# Fitting a nanobody to RuvC

This site on RuvC, the crossover junction endodeoxyribonuclease of *Chlorobium phaeovibrioides*, poses a mixed chemical problem. Strands offer backbone hydrogen bonds, a helix mingles glutamates with leucines, and a loop sets serines among nonpolar residues. A binder must cover oily surface while giving polar groups partners to replace water.

Target sequence: MVVLGIDPGSLATGYGVVSGDGRESFRALSCGLIRLHPRKSHAVRVGEIYRELSELIGELKPDRVAIETAFVGKNVQSALKLGQVRGAIMALSFNSGVPIFEYAPREVKSAVTGRGGAAKEQVAFMVASMLSLSSVPKPFDVTDALGVALCDLLRCGGGQKERQTDMKGSGGGLCGWGDFVRASPDRVL

Starting nanobody: QVQLQESGGGLVQPGGSLRLSCAASGFSLKHFKLSWVRQAPGEGREWVSDIEAGGDIIFYADSVKGRFTIARDNVKNTLYLLMDSLKSDDTAVYYCARPNPRGGGLGEEAYHWGQGTQVTVSS

This is the structural model for those sequences.
């Protein structure tokens, strides 16, 4: 199974593509940071994030997209811009025929380290260890993206998985109701 | 069809330098982790260096750190290995490799490989 993990941001978006079959072995196929020049408008940045991720999806052909749940900060303008980036990623996933799944930060931390309250440094270390990387990649945006991809693999491949609850049920089979909805959309409430 | 073609190997004296190239076709190399791996006569394959898709995340084996530089040119779709301060221990066939997302396990079929280029360091 191949999962594209994304840590969205309007100036820098982290991504990581991981393959594996639950808890047996994991490989990093691709990771990096989509950065945009400060002179580009937000609309152009959103469009370029969409384009870069679309090319990545076309080449790596992930089975799933995993994204971390957004936490709204104090700045309304920053929250709106982040929401637009996230919306573009959701639209891209839909248009590519790849199901998208959300995980809370505590879920990612718990899946990777065994502790929902783990520090980012601990998460980054465990991500590098699980993927057999020779050192911890920088910045945290990259390890956060790899971490959410690993979280999805562990939840999907480890047997029973739980869904984050927006309009999706939970279930068995091939990664639960999300995959079932895509295969049989007329069976969704 | 994914193809990788290495070039730039040859015979050089200890302390010399070489630049290896790996021309990619059938895919855009900018989206993949890329690797250099070498195999000395009668030995197994030894990992040399990785460059991640972002290009800013680079790893080296301890045996080559400080002497070798991995780089990519996304416009030319070509991977490079700049080798300086070459030693006799660097004599090997050098391969470039790309992950195969559909390849099973951790063996050779997990990657697409080039045909290799011979580097010989001899006094």
């Amino acid at each position: 199974m191949v999962v594209l993990g994304i840590d969205p941001g309007s100036l820098a978006t982290g991504y990581g593509v991981v393959s594996g079959d639950g808890r047996e072995s994991f490989r990093a196929l691709s990771c990096g940071l989509i950065r945009l020049h400060p002179r580009k408008s937000h609309a152009v940045r959103v469009g370029e994030i969409y384009r870069e991720l679309s090319e990545l999806i076309g080449e790596l052909k992930p089975d799933r997209v995993a994204i971390e749940t957004a936490f709204v900060g104090k700045n309304v303008q920053s929250a709106l811009k982040l929401g637009q980036v996230r919306g573009a990623i959701m639209a891209l996933s839909f248009n590519s025929g790849v199901p998208i799944f959300e995980y809370a930060p505590r879920e990612v931390k718990s899946a990777v380290t065994g502790r929902g309250g783990a520090a980012k440094e601990q998460v980054a270390f465990m991500v590098a260890s699980m993927l057999s990387l020779s050192s911890v990649p920088k910045p945290f945006d990259v390890t956060d993206a790899l971490g959410v991809a690993l979280c999805d693999l562990l939840r999907c491949g480890g047997g029973q998985k739980e869904r984050q609850t927006d309009m999706k049920g939970s279930g068995g089979g091939l990664c639960g109701w999300g995959d079932f909805v895509r295969a049989s959309p007329d069976r969704v409430l | 069809q994914v193809q990788l073609q290495e070039s730039g190997g040859g015979l050089v004296q200890p302390g010399g330098s070489l630049r290896l190239s790996c021309a990619a076709s059938g895919f855009s190399l900018k989206h993949f982790k890329l690797s250099w791996v070498r195999q000395a006569p009668g030995e197994g394959r030894e990992w040399v260096s990785d460059i991640e898709a972002g290009g800013d995340i680079i790893f080296y084996a301890d045996s080559v750190k400080g002497r070798f530089t991995i780089a990519r040119d996304n416009v030319k779709n070509t991977l490079y290995l700049l080798m300086d301060s070459l030693k006799s221990d660097d004599t090997a066939v050098y391969y470039c490799a790309r992950p195969n997302p559909r390849g099973g396990g951790l063996g050779e079929e997990a990657y697409h490989w080039g045909q290799g280029t011979q580097v010989t360091v001899s006094s």

None of these binders has been made or assayed, so structures and outcomes alike are computed. Numbering runs sequentially along each chain, without an antibody scheme. Every change is to the binder, whose recognition loops are CDR1, CDR2 and CDR3. Each round builds on, and is compared with, the best design so far.

## Round 1: K33S + F59S + A110L

K33S + F59S + A110L, spanning all three loops, comes out behind in the prediction and is dropped. Binder position 33 loses its hydrogen bond to target A28 but finds others nearby, S59 trades aromatic packing for a hydrogen bond to target S135, and L110 leans against target R27 and A183. No single change can be blamed.

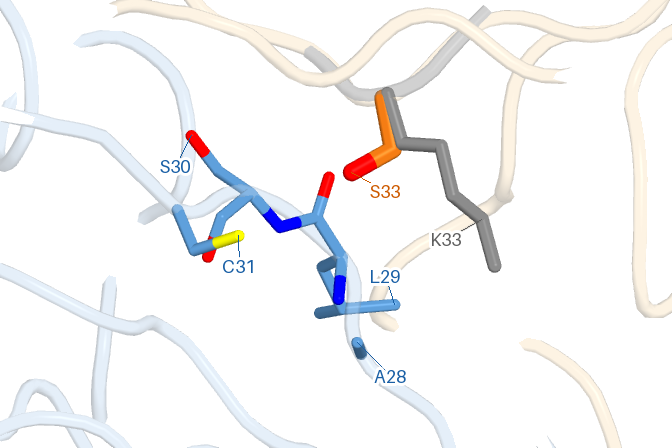
K33S by target A28, L29, S30 and C31, old binder overlaid on the new pose, with the old side chain gray, the new orange and target residues blue. The close-ups each come from a single predicted structure, whose polar contacts are dashed; the text counts only contacts that most of the models share.

## Round 2: A110S

A110S alone is predicted to bind worse and is set aside. This CDR3 position keeps its backbone hydrogen bond to target R27, but binder R102 loses its links to target K61 and D63, suggesting an indirect effect on the loop.

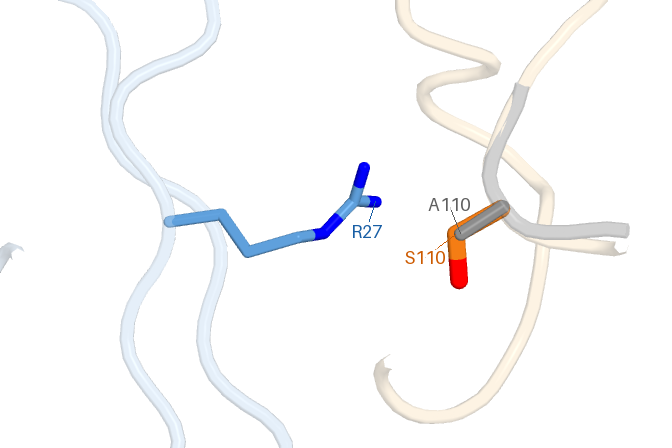
A110S beside target R27.

## Round 3: F32Y

With F32Y, predicted affinity increases slightly, and the change is kept. The CDR1 ring still rests against target E59 and L60 and now hydrogen-bonds to the side chain and backbone of E59. Tyrosine's hydroxyl probably helps by adding a polar partner without sacrificing packing.

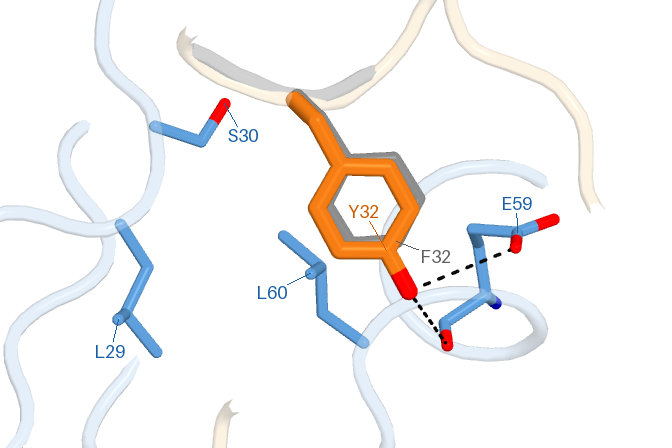
F32Y with target L29, S30, E59 and L60.

## Round 4: H31N + K33T + F59V

Computed binding goes down sharply with H31N + K33T + F59V, which is discarded. All three side chains, in CDR1 and CDR2, become smaller, but the binder cannot be placed reliably, so contacts offer no explanation.

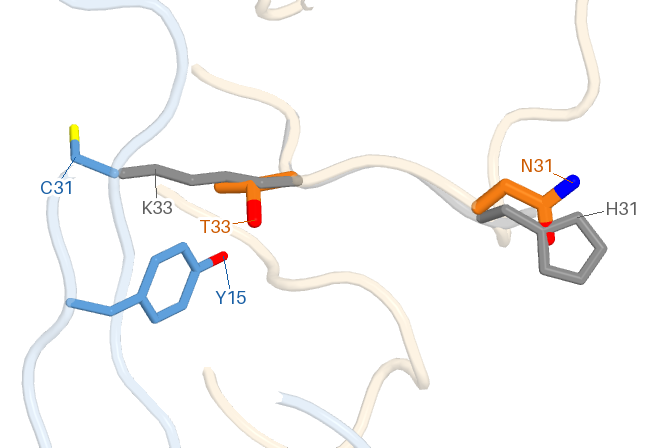
H31N and K33T near target Y15 and C31, old binder overlaid on the new pose.

## Round 5: I57V

I57V underperforms in silico, so isoleucine stays. In CDR2 it spans target P137 and V142, whereas valine, one carbon shorter, reaches only P137. This nonpolar patch seems to reward the extra reach.

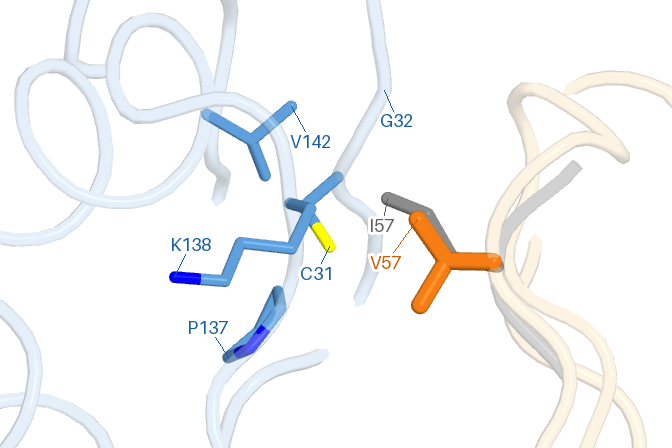
I57V among target C31, G32, P137, K138 and V142.

## Round 6: G54I

G54I is predicted to bind far worse and is rejected. Isoleucine gains contact with target Y15, but binder residues 52 to 54 lose their hydrogen bonds to the backbone of target C31. Replacing small, flexible glycine with a branched residue probably displaces CDR2 from the strand.

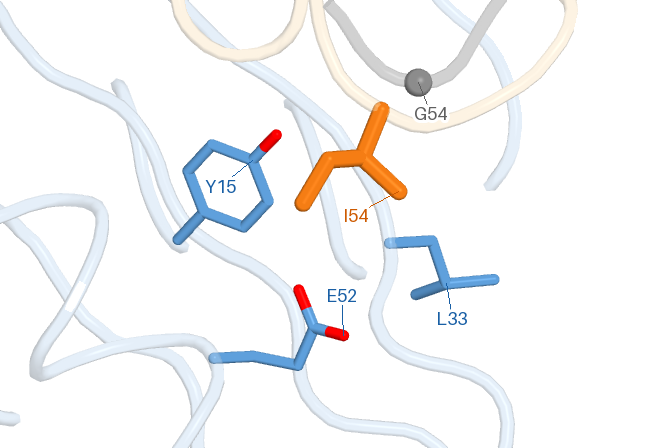
G54I with target Y15, L33 and E52, old binder overlaid on the new pose.

## Round 7: E52M + L106Y + A110S

E52M + L106Y + A110S comes out ahead in the prediction, and all three carry forward. In CDR2, methionine gives up glutamate's hydrogen bond to target C31 but still lies against it, perhaps sparing the cost of burying a charge. In CDR3, Y106 grazes target D21 where leucine had no lasting partner, and S110 retains target R27. Since A110S alone was unfavorable earlier, the others may supply the gain, but neither is isolated.

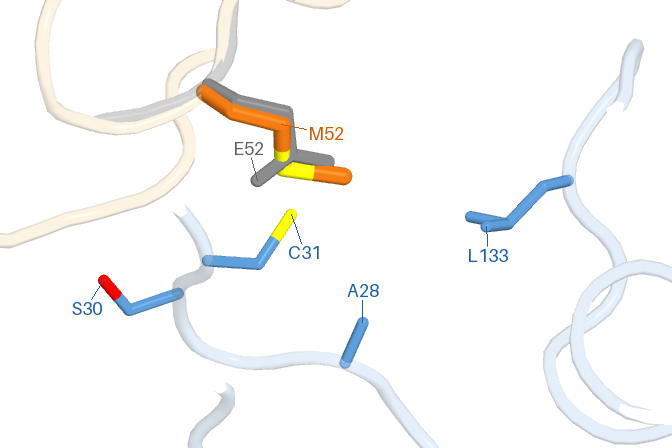
E52M with target A28, S30, C31 and L133.

## Round 8: H31L

H31L leaves predicted affinity about the same, and histidine is retained. Leucine reproduces this CDR1 residue's backbone hydrogen bond to target S30 and its fit against target E55, L56 and E59. Histidine's polar ring therefore appears dispensable.

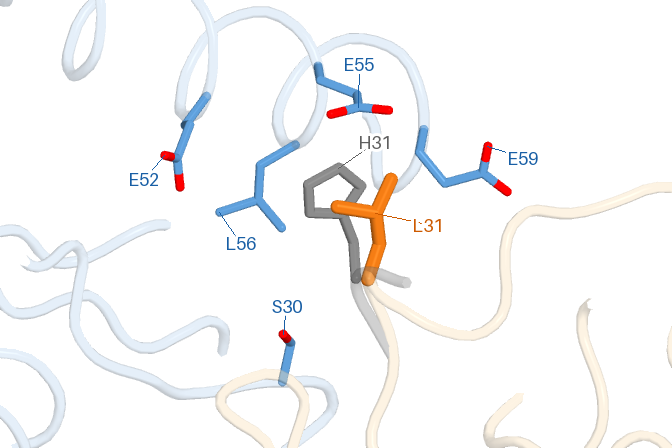
H31L facing target S30, E52, E55, L56 and E59.

## Round 9: K30H + H31R + Y32K

K30H + H31R + Y32K falls far behind in the prediction and is abandoned. Binder K30's salt bridges to target E52 and E55 pass to R31, leaving H30 scarcely engaged. Binder K32 pairs with target E59 in place of tyrosine's hydrogen bonds. More positive charge against this acidic helix is apparently not enough, though the individual effects cannot be separated.

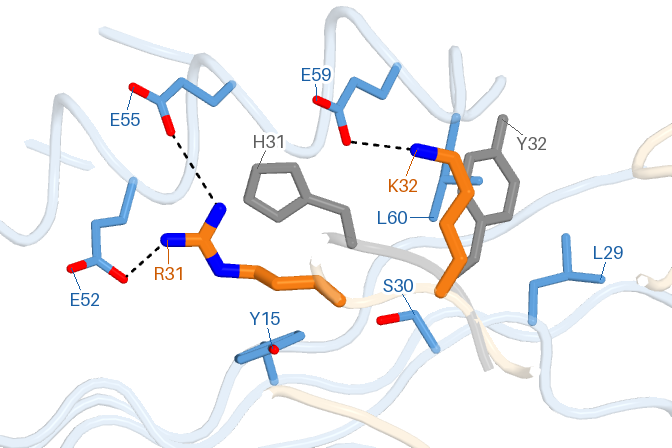
H31R and Y32K with target Y15, L29, S30, E52, E55, E59 and L60.

## Round 10: P101Q

Predicted affinity decreases with P101Q, so proline remains. Glutamine hydrogen-bonds to target S19, E59 and L60, but this CDR3 position leaves target L29, and binder K30 and Y32 lose polar contacts with the helix. The new bonds seem not to repay those losses.

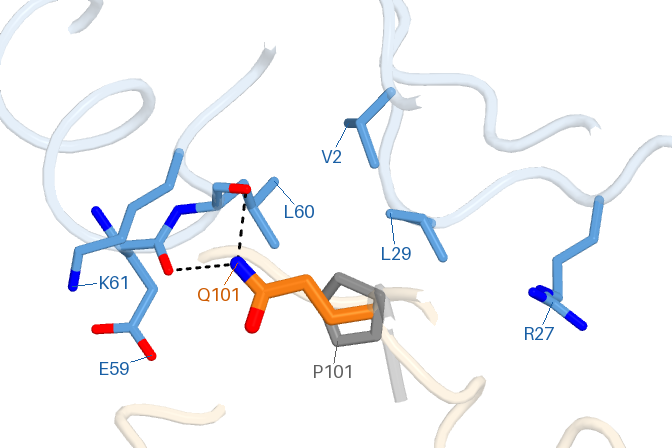
P101Q amid target V2, R27, L29, E59, L60 and K61.

## Round 11: G104N

Computed binding is essentially unchanged by G104N, which is not adopted. Neither residue holds a lasting target contact at this CDR3 position. Binder Y106 gains hydrogen bonds to target D21 and R23 without evident benefit.

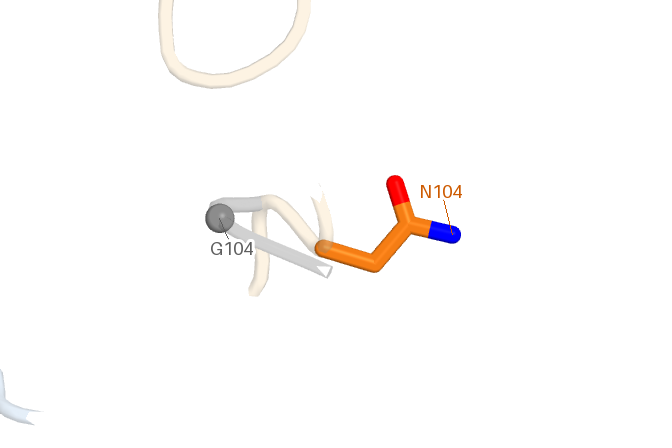
G104N, old binder overlaid on the new pose, with no target residue close enough to draw.

## Round 12: G104P

G104P slightly outperforms the best design so far in silico and takes its place. Proline only brushes target R27, so contacts explain little. Its ring may steady CDR3 in a way that glycine and asparagine cannot.

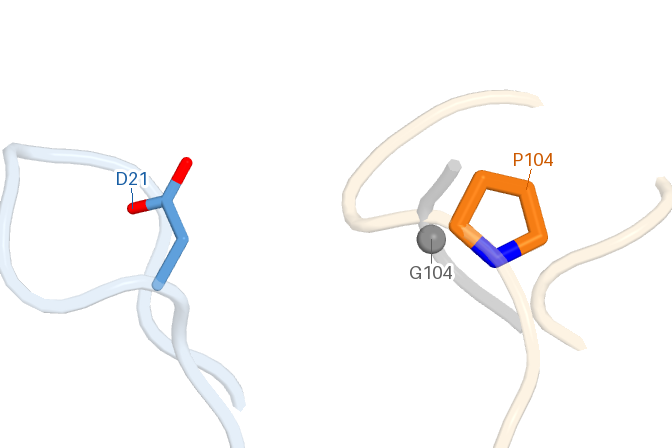
G104P near target D21.

## Round 13: F59H

F59H sends computed binding down steeply and is dropped. Phenylalanine in CDR2 covers target L133, S135 and P137, whereas histidine touches and hydrogen-bonds to S134 alone. This loop seems to prefer a broad nonpolar ring, consistent with the earlier combinations containing serine or valine here.

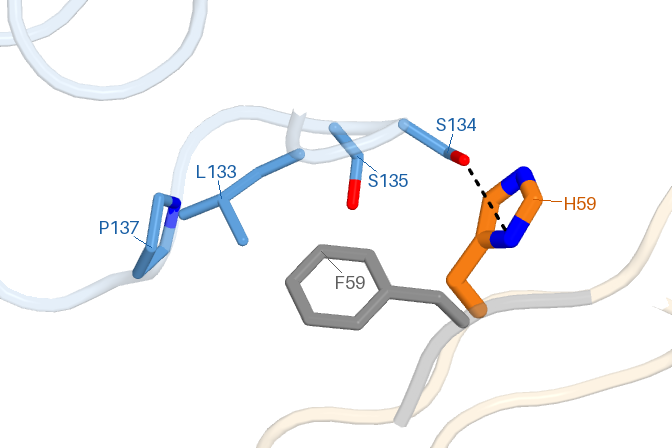
F59H against target L133, S134, S135 and P137.

## Round 14: H31K

H31K is predicted to bind worse and is not kept. Lysine preserves histidine's contacts and adds salt bridges to target E52 and E55, while binder Y32 loses a hydrogen bond to target E59. Binder K30 already pairs with E52 and E55, so a second cation may gain too little to offset shedding its water.

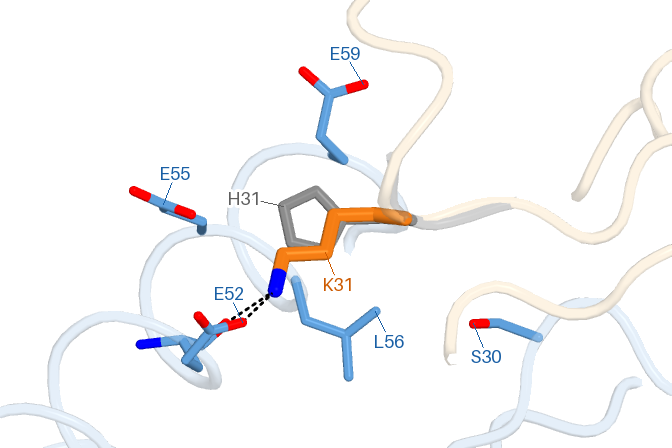
H31K with target S30, E52, E55, L56 and E59.

## Round 15: K33L

With K33L, predicted affinity decreases greatly, and lysine stays. The backbone pairing with target L29 survives, but leucine's side chain cannot hydrogen-bond to the backbone of target A28. That bond also vanished in round 3 without a net penalty, so it is probably only part of why lysine suits this spot.

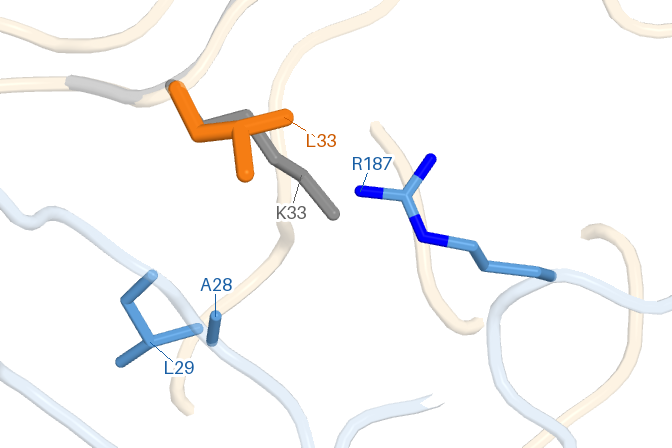
K33L near target A28, L29 and R187.

## Round 16: H31F

H31F comes out about level in the prediction and is passed over. Phenylalanine keeps the backbone bond to target S30 and lies against target E55 and L56, though no longer E59. As with leucine, uncharged bulk seems sufficient.

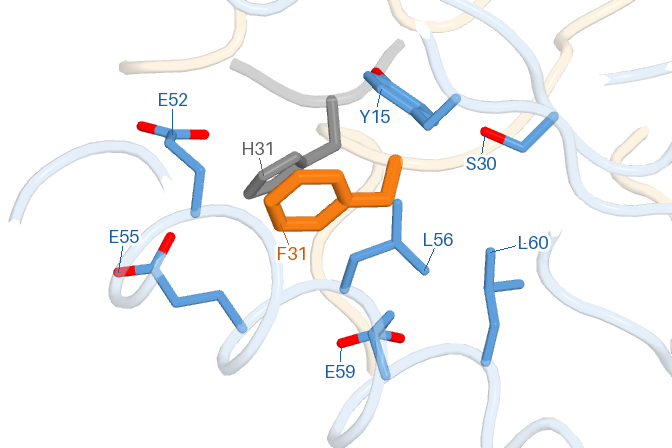
H31F with target Y15, S30, E52, E55, L56, E59 and L60.

## Round 17: A53P

Computed binding goes up slightly with A53P, which is kept. Proline lacks an amide hydrogen, and alanine's backbone bond to target C31 gives way to light contact with target Y15, S30 and C31. Binder M52 also settles against target S30. A stiffer CDR2 may outweigh the lost bond.

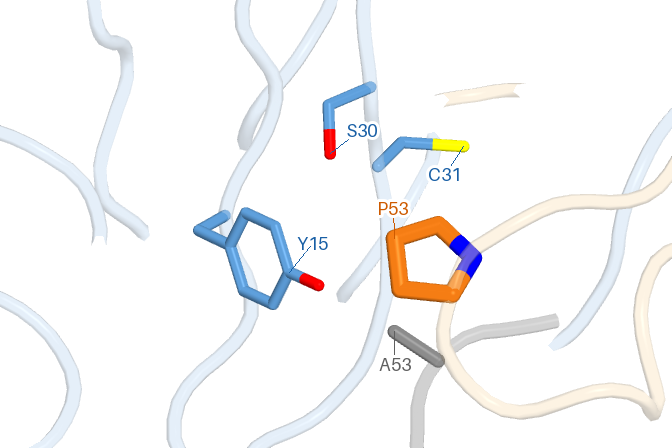
A53P beside target Y15, S30 and C31.

## The resulting design

The overall best carries F32Y + E52M + A53P + G104P + L106Y + A110S. It is predicted to bind far better than the starting nanobody, with a confidently modelled interface.

Final sequence: QVQLQESGGGLVQPGGSLRLSCAASGFSLKHYKLSWVRQAPGEGREWVSDIMPGGDIIFYADSVKGRFTIARDNVKNTLYLLMDSLKSDDTAVYYCARPNPRGPGYGEESYHWGQGTQVTVSS

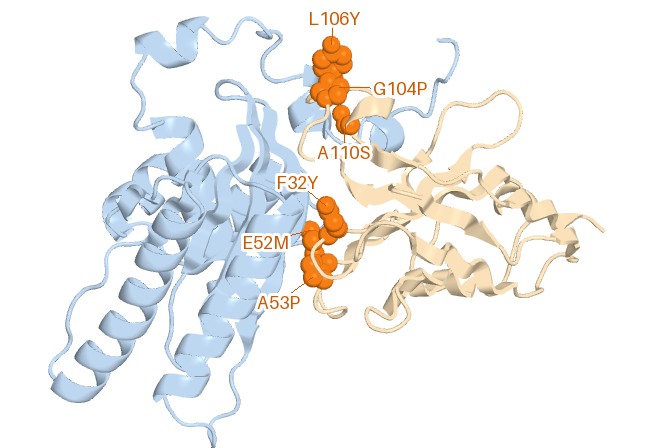
The final complex, target pale blue and binder pale orange, with side chains that differ from the start as orange spheres.

## What this target wants

At the target's acidic helix, the predictions favor binder K30 for salt bridges, histidine or a bulky uncharged residue at 31, and Y32 for combined packing and hydrogen bonding. Along the strands, they favor K33 bonding to the target backbone and P101 beside P99 on target L29, while the backbones of binder N100 and S110 hold target R27. Nonpolar coverage comes from binder I57 on target V142, F59 on the target's L133 to P137 loop, and M52 on target C31, although methionine's own contribution is untested. Prolines at binder 53 and 104 add small predicted gains, plausibly through rigidity.

The predictions argue against bulk at binder 54, shortening 57, a polar ring at 59, leucine at 33 and extra positive charge at 31. They also caution against judging a change by its new hydrogen bonds or salt bridges without asking what those displace.